Scientist: A helical leucine stands out in this site, offering a binder its large, oily side chain. The target is a carrier domain-containing protein from Actinomycetes, possibly just one domain of it.

Its sequence is: MTTQTREDISSELLTFIRESFLAGDPEGELDADTPLLELGILNSLNTATLIAHLGERFGVHVPLMDVTATTFKSVRTLSEIVHESLSRK

The starting minibinder, 92 residues long, is: HTLREALEDAREEIEEEVGDVEELRARLDETYEIFQELIDEVLEEAGEEGAGSLAAEVDILLDKLGERAEEESHPVFIYATSKFVALRRRLR

How do they meet?

Colleague: The structures are computed, and every change in binding is a prediction rather than a measurement. That leucine, target L64, touches binder R25, V76 and Y79. The binder's fourth helix supplies most of the interface: P75, I78 and Y79 meet target V67, while T81, S82 and V85 cover target A48, I51 and A52. Binder R89 forms a salt bridge with target E56. Each round mutates the incumbent, the best design so far.

Scientist: What happens with Y79Q and S82A?

Colleague: Predicted binding is greatly reduced. Binder Y79 originally rests against target P63, L64 and V67, and S82 against target A48 and I51. The variant has no reliable placement. Removing an aromatic ring from a nonpolar patch is a plausible cause, but the mutations cannot be separated.

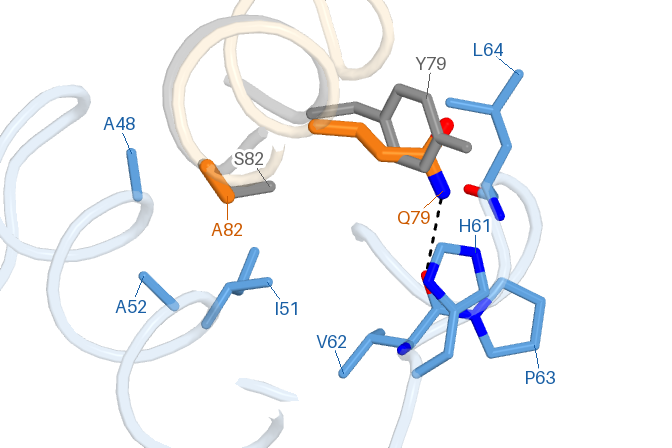
Y79Q and S82A near target A48, I51, P63 and L64, with old side chains gray, new ones orange and target residues blue. These views use one predicted model apiece and draw its polar contacts as dashes; only those that persist from model to model count as bonds in the text.

Scientist: And I78Q, Y79M and R89L, all on the fourth helix?

Colleague: They underperform badly in silico, leaving the binding arrangement uncertain. Glutamine puts a polar group where I78 meets target S44, T47, A48 and V67. Methionine lacks the tyrosine ring, and leucine cannot form a salt bridge with target E56. Any of these could contribute.

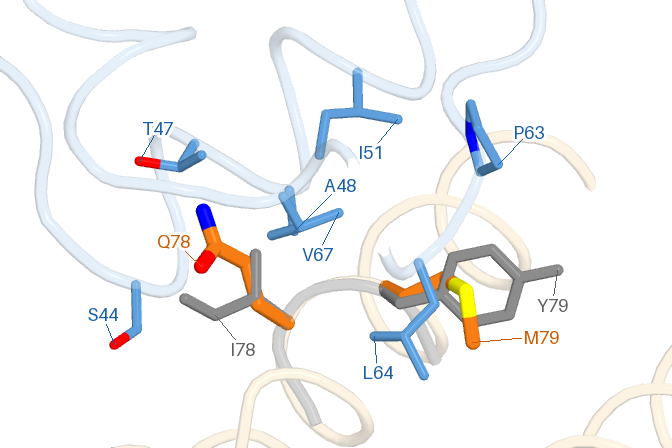
I78Q and Y79M laid onto the earlier pose, beside target T47, A48, L64 and V67.

Scientist: How about A69S in the binder's loop, with I78F and S82V?

Colleague: The predicted effect is negative. Binder F78 keeps target S44 and V67 but loses T47 and A48, suggesting the ring fits less well than isoleucine. The other mutated positions keep their contacts. Elsewhere, binder E17 and Y79 gain hydrogen bonds, while R25 leaves target L64 and V85 leaves target A52.

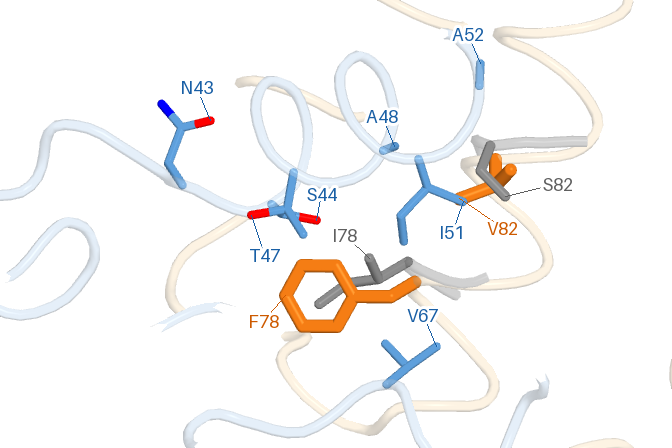
I78F and S82V among target S44, T47, A48, I51 and V67.

Scientist: What do T81I, S82I and A86V do?

Colleague: They are expected to hurt greatly, and no dependable complex emerges. Binder T81 and S82 lie against target A48, and A86 grazes target A52. All three grow, so I suspect crowding where the helices approach closely.

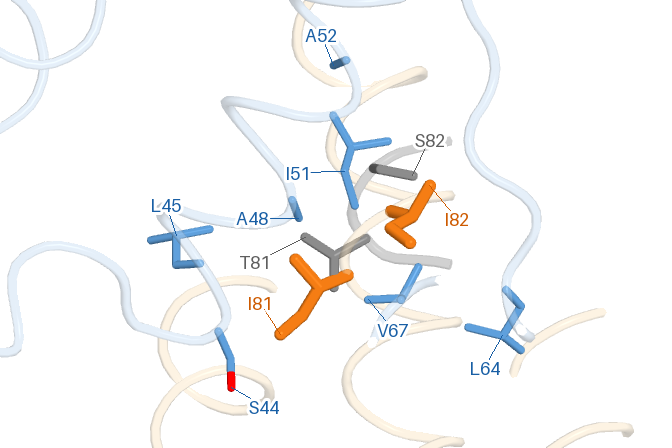
T81I and S82I facing target A48, I51 and A52.

Scientist: What about E72P alone, in the loop before the fourth helix?

Colleague: Predicted binding is improved, and this becomes the incumbent. Binder E72 has no lasting contact, and proline only brushes target S44. On the binder's first helix, however, E17 gains hydrogen bonds to target H61 and the L64 backbone, and lies against L64 as binder R25 lets go. Proline restricts the backbone, so it may favor a loop shape that seats the binder better.

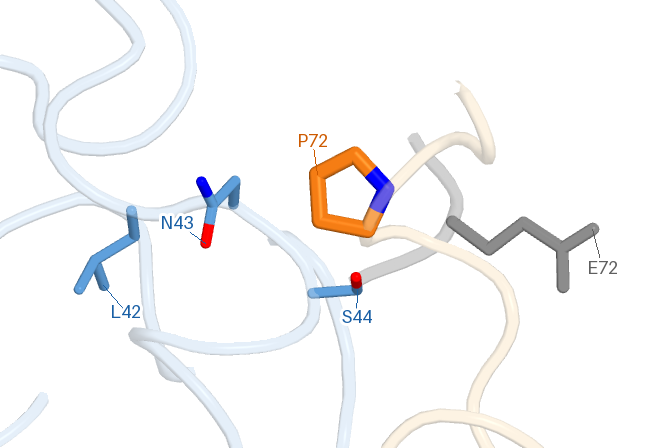
E72P near target L42, N43 and S44, with the old binder laid onto the new pose.

Scientist: On that background, how do E12R, F77Y and S82V fare?

Colleague: Together they outperform the incumbent in silico, and all are carried forward. Binder V82 keeps serine's contacts with target A48 and I51 and adds A52, a nonpolar patch that should suit valine. Binder position 12 still has no steady contact, and 77 still skims target S44. Valine is a tempting explanation, but it is not isolated and also appears in an earlier losing combination.

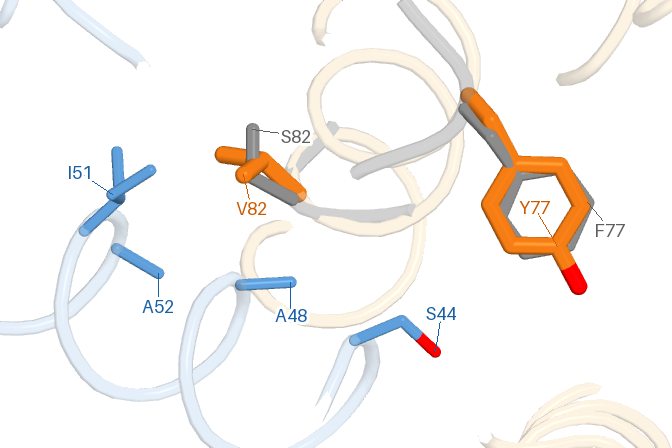
S82V and F77Y beside target S44, A48, I51 and A52.

Scientist: What comes of S73L with P75A?

Colleague: This is expected to be a weaker binder. In the binder's loop, S73 hardly reaches target S44, whereas leucine meets target L37, T47 and T68. On the fourth helix, A75 keeps target V67 and adds L64. Yet binder Y79 loses a hydrogen bond it makes to target H61 in the incumbent, so the new packing may come at the expense of existing contacts.

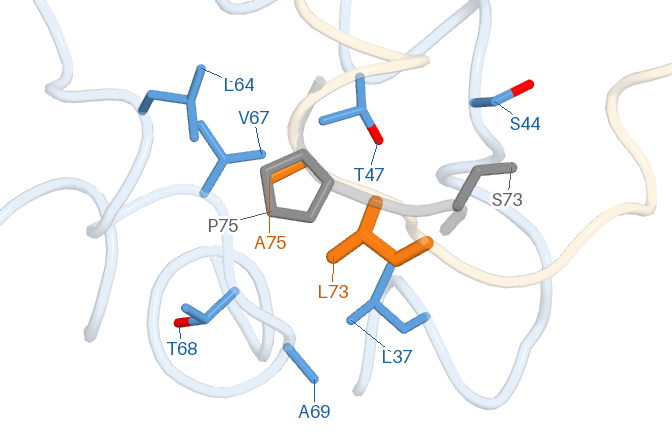
S73L and P75A with target L37, T47, L64, V67 and T68.

Scientist: And I14V with Y79Q?

Colleague: The predicted effect is strongly negative, with no trustworthy pose. Binder I14, on the first helix, has no steady target contact. The incumbent's Y79 rests on target H61, P63, L64 and V67 and hydrogen-bonds to H61 and the V62 backbone. Glutamine can form hydrogen bonds too, but probably lacks the reach and broad surface needed here.

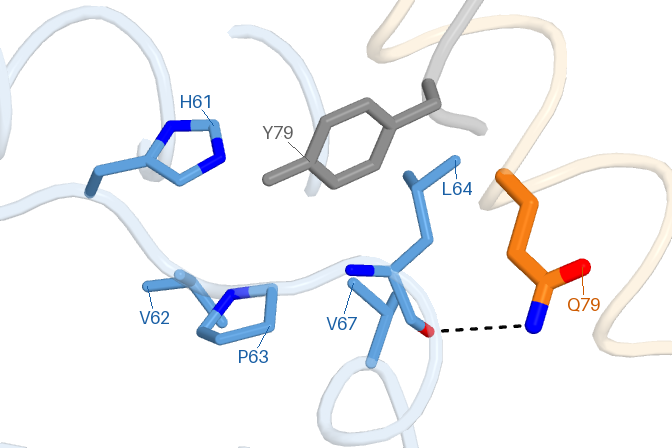
Y79Q beside target H61, V62, P63, L64 and V67.

Scientist: How does the round with T31I, Y79V and R89A go?

Colleague: It underperforms by a wide margin in silico. Binder V79 retains only target L64, losing tyrosine's hydrogen bonds and wider packing. R89A removes the salt bridge to target E56, while binder position 31, on the second helix, stays out of the interface. A new contact between binder E71 and target N43 apparently cannot compensate.

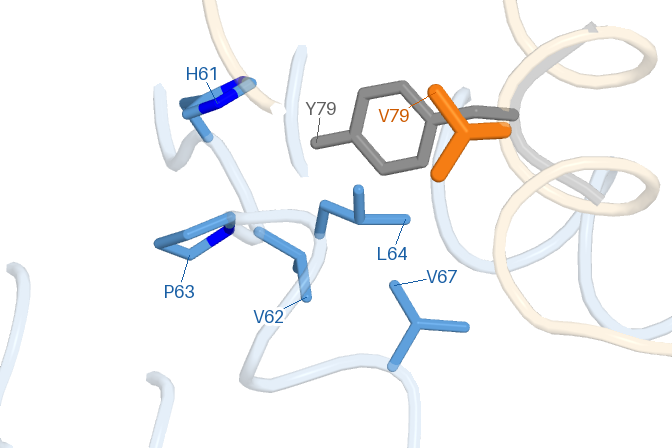
Y79V near target H61, P63, L64 and V67.

Scientist: What if Y79Q comes with V58I?

Colleague: Predicted binding is again sharply reduced, and the binder cannot be placed with confidence. Its V58, on the third helix, has no regular target contact. Y79Q now accompanies a large loss with three different partners, which points toward the missing tyrosine.

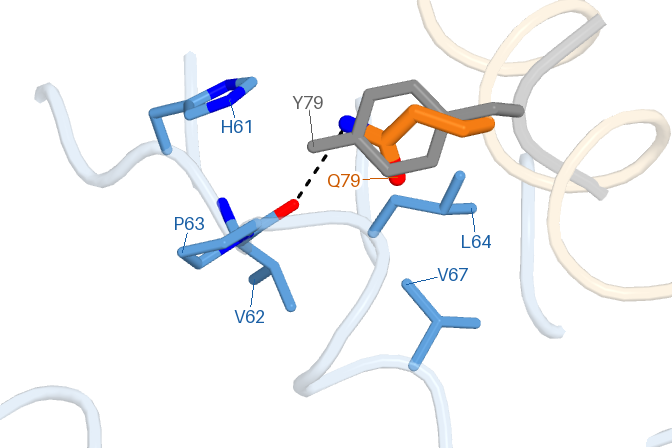
Y79Q with target H61, V62, P63 and L64.

Scientist: What about P75A paired with A86E?

Colleague: The pair is expected to help, and both join the incumbent. Binder A75 touches target V67, as proline does. Binder A86 only grazes target A52 and E56, whereas glutamate settles against A52, perhaps using the carbon stretch of its longer side chain. No new salt bridge appears, and neither mutation can take sole credit.

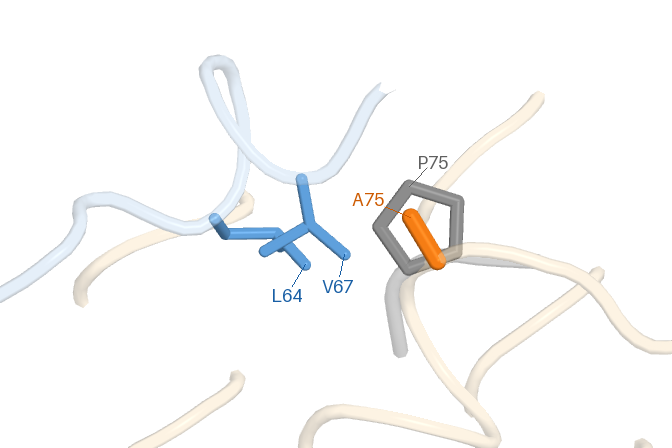
P75A next to target L64 and V67.

Scientist: How do L38E, A56G and S73L compare with that?

Colleague: They are expected to give a much weaker binder. Leucine reaches target L37, T68 and A69, but the binder's own A69 loses a backbone hydrogen bond to target S44. Binder E70 loses its bond to target N43, and Y79 slips off target V67. Binder positions 38 and 56 lie outside the interface, though a new charge and a flexible glycine could destabilize their helices.

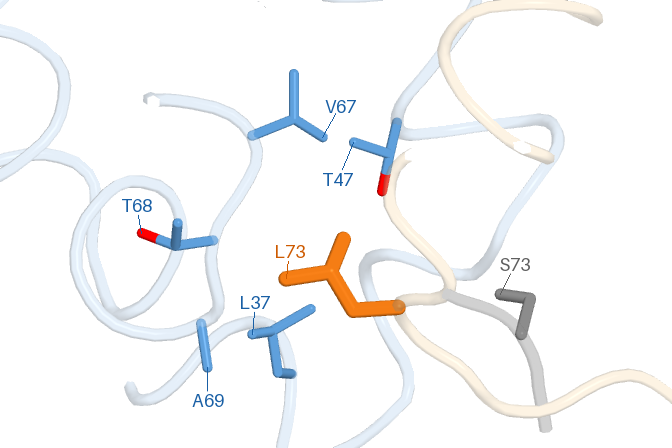
S73L near target L37, T68 and A69, with the old binder laid onto the new pose.

Scientist: And H74D by itself?

Colleague: Its predicted effect is negative. Neither side chain holds a target contact at this loop position, yet the hydrogen bonds from binder A69 and E70 to target S44 and N43 disappear. Aspartate may act indirectly, reshaping an already acidic loop.

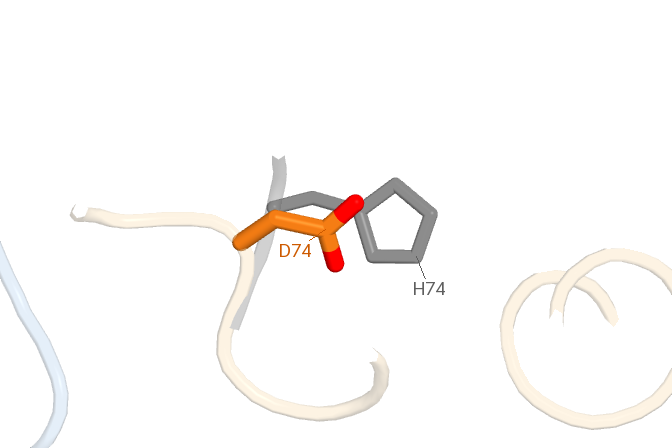
H74D, with no target residue close enough to be drawn.

Scientist: What does S73L do alone?

Colleague: It underperforms in silico. Leucine trades serine's glancing contact with target S44 for packing against target T47 and T68. The same loop hydrogen bonds vanish, and binder Y79 loses target P63. The added nonpolar contact seems worth less than what it displaces.

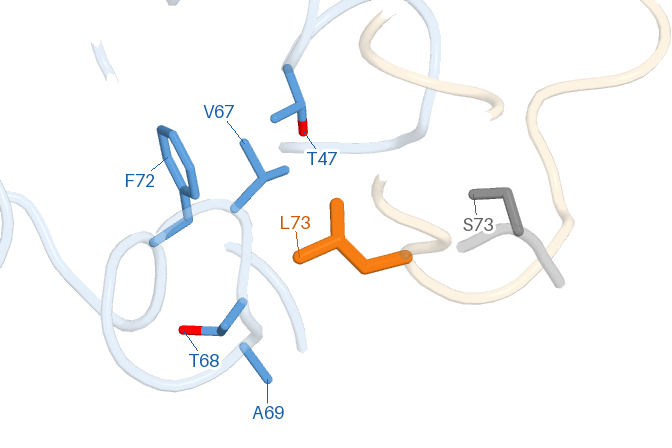
S73L near target T47 and T68, with the old binder laid onto the new pose.

Scientist: How about E17Y and E70T?

Colleague: Predicted binding is reduced. Binder Y17 still hydrogen-bonds to target H61 and touches L64, but lacks glutamate's bond to the L64 backbone. The shorter T70 gives up the bond to target N43. Each mutation removes a polar link, and either could matter.

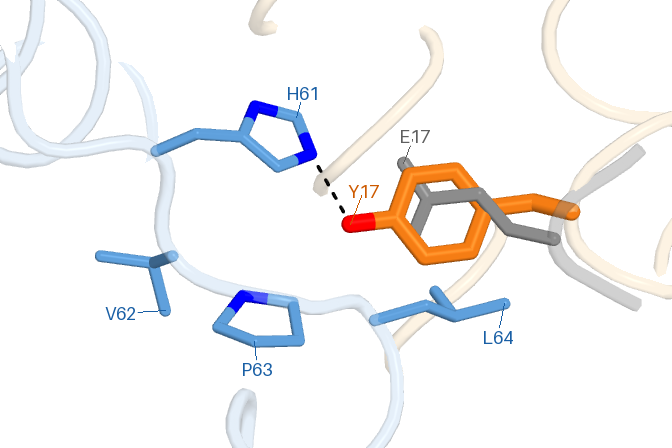
E17Y beside target H61, V62, P63 and L64.

Scientist: What follows from A69F with Y79W?

Colleague: They are expected to hurt. Binder W79 keeps the bond to the target's V62 backbone and lies against I51, H61 and L64, but loses P63, V67 and the H61 hydrogen bond. Binder A69 nestles against target N43 and bonds through its backbone to S44, whereas phenylalanine merely brushes S44. Binder E70 also loses its bond to target N43. Extra bulk may disturb both regions.

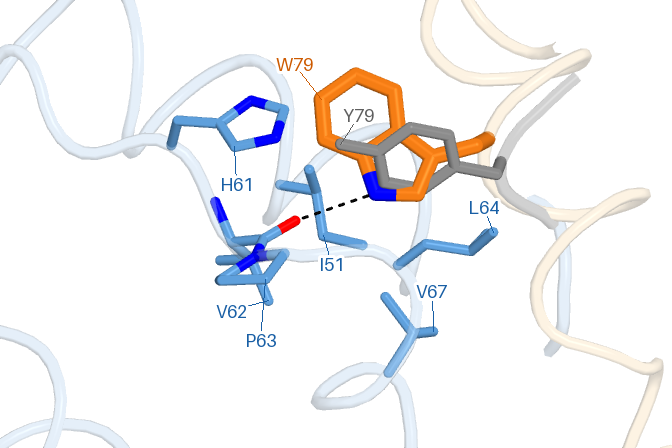
Y79W among target I51, H61, V62, P63, L64 and V67.

Scientist: And S73P?

Colleague: The predicted effect is strongly negative, and no reliable pose is found. Serine's faint contact with target S44 does not explain so large a loss. Proline directly after binder P72 may force an unsuitable loop shape.

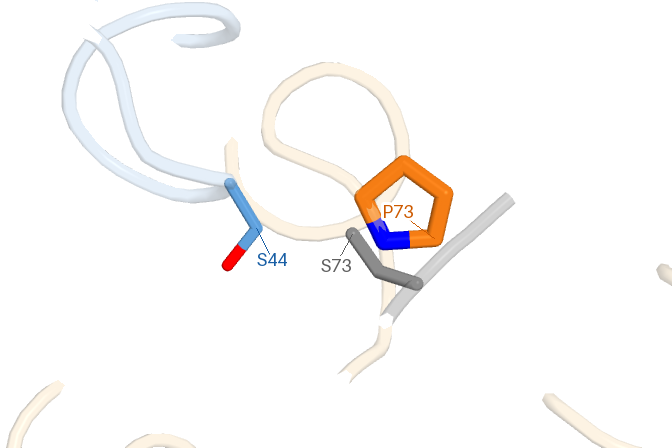
S73P laid onto the earlier pose, near target S44.

Scientist: Which design is best overall?

Colleague: The one carrying E12R, E72P, P75A, F77Y, S82V and A86E. It has a confidently modelled interface and is expected to be a much stronger binder than the start.

Its sequence is: HTLREALEDARREIEEEVGDVEELRARLDETYEIFQELIDEVLEEAGEEGAGSLAAEVDILLDKLGERAEEPSHAVYIYATVKFVELRRRLR

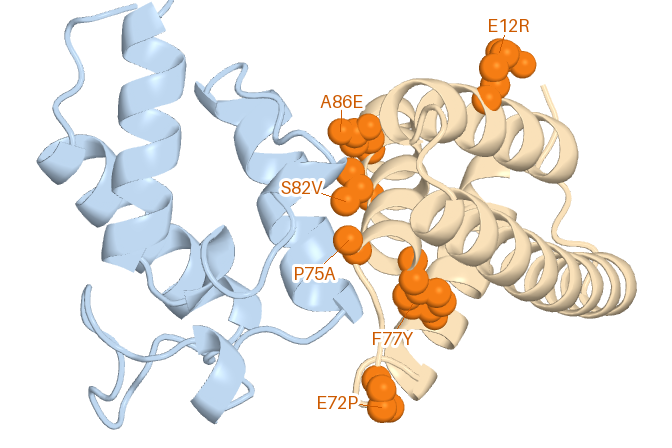
The whole final complex, with the target pale blue, the binder pale orange and side chains that differ from the start as orange spheres.

Scientist: So what does this target want from a binder?

Colleague: The predictions favor a helix with tyrosine at 79, covering target P63, L64 and V67 while hydrogen-bonding to H61 and the V62 backbone. Every variant replacing it underperforms, although each carries other mutations. They also favor isoleucine at binder 78, modest nonpolar residues at 75 and 76, and compact side chains at 81, 82 and 85 against target A48, I51 and A52, with binder E86 alongside.

Around that core, they favor polar partners: binder E17 for target H61 and the L64 backbone, R89 for target E56, and E70 and the A69 backbone for target N43 and S44. The binder's loop does best with P72, S73 and H74. The predictions argue against leucine or proline at 73, enlarging 81, 82 and 86 all at once with branched nonpolar residues, and adding packing that costs the existing hydrogen bonds.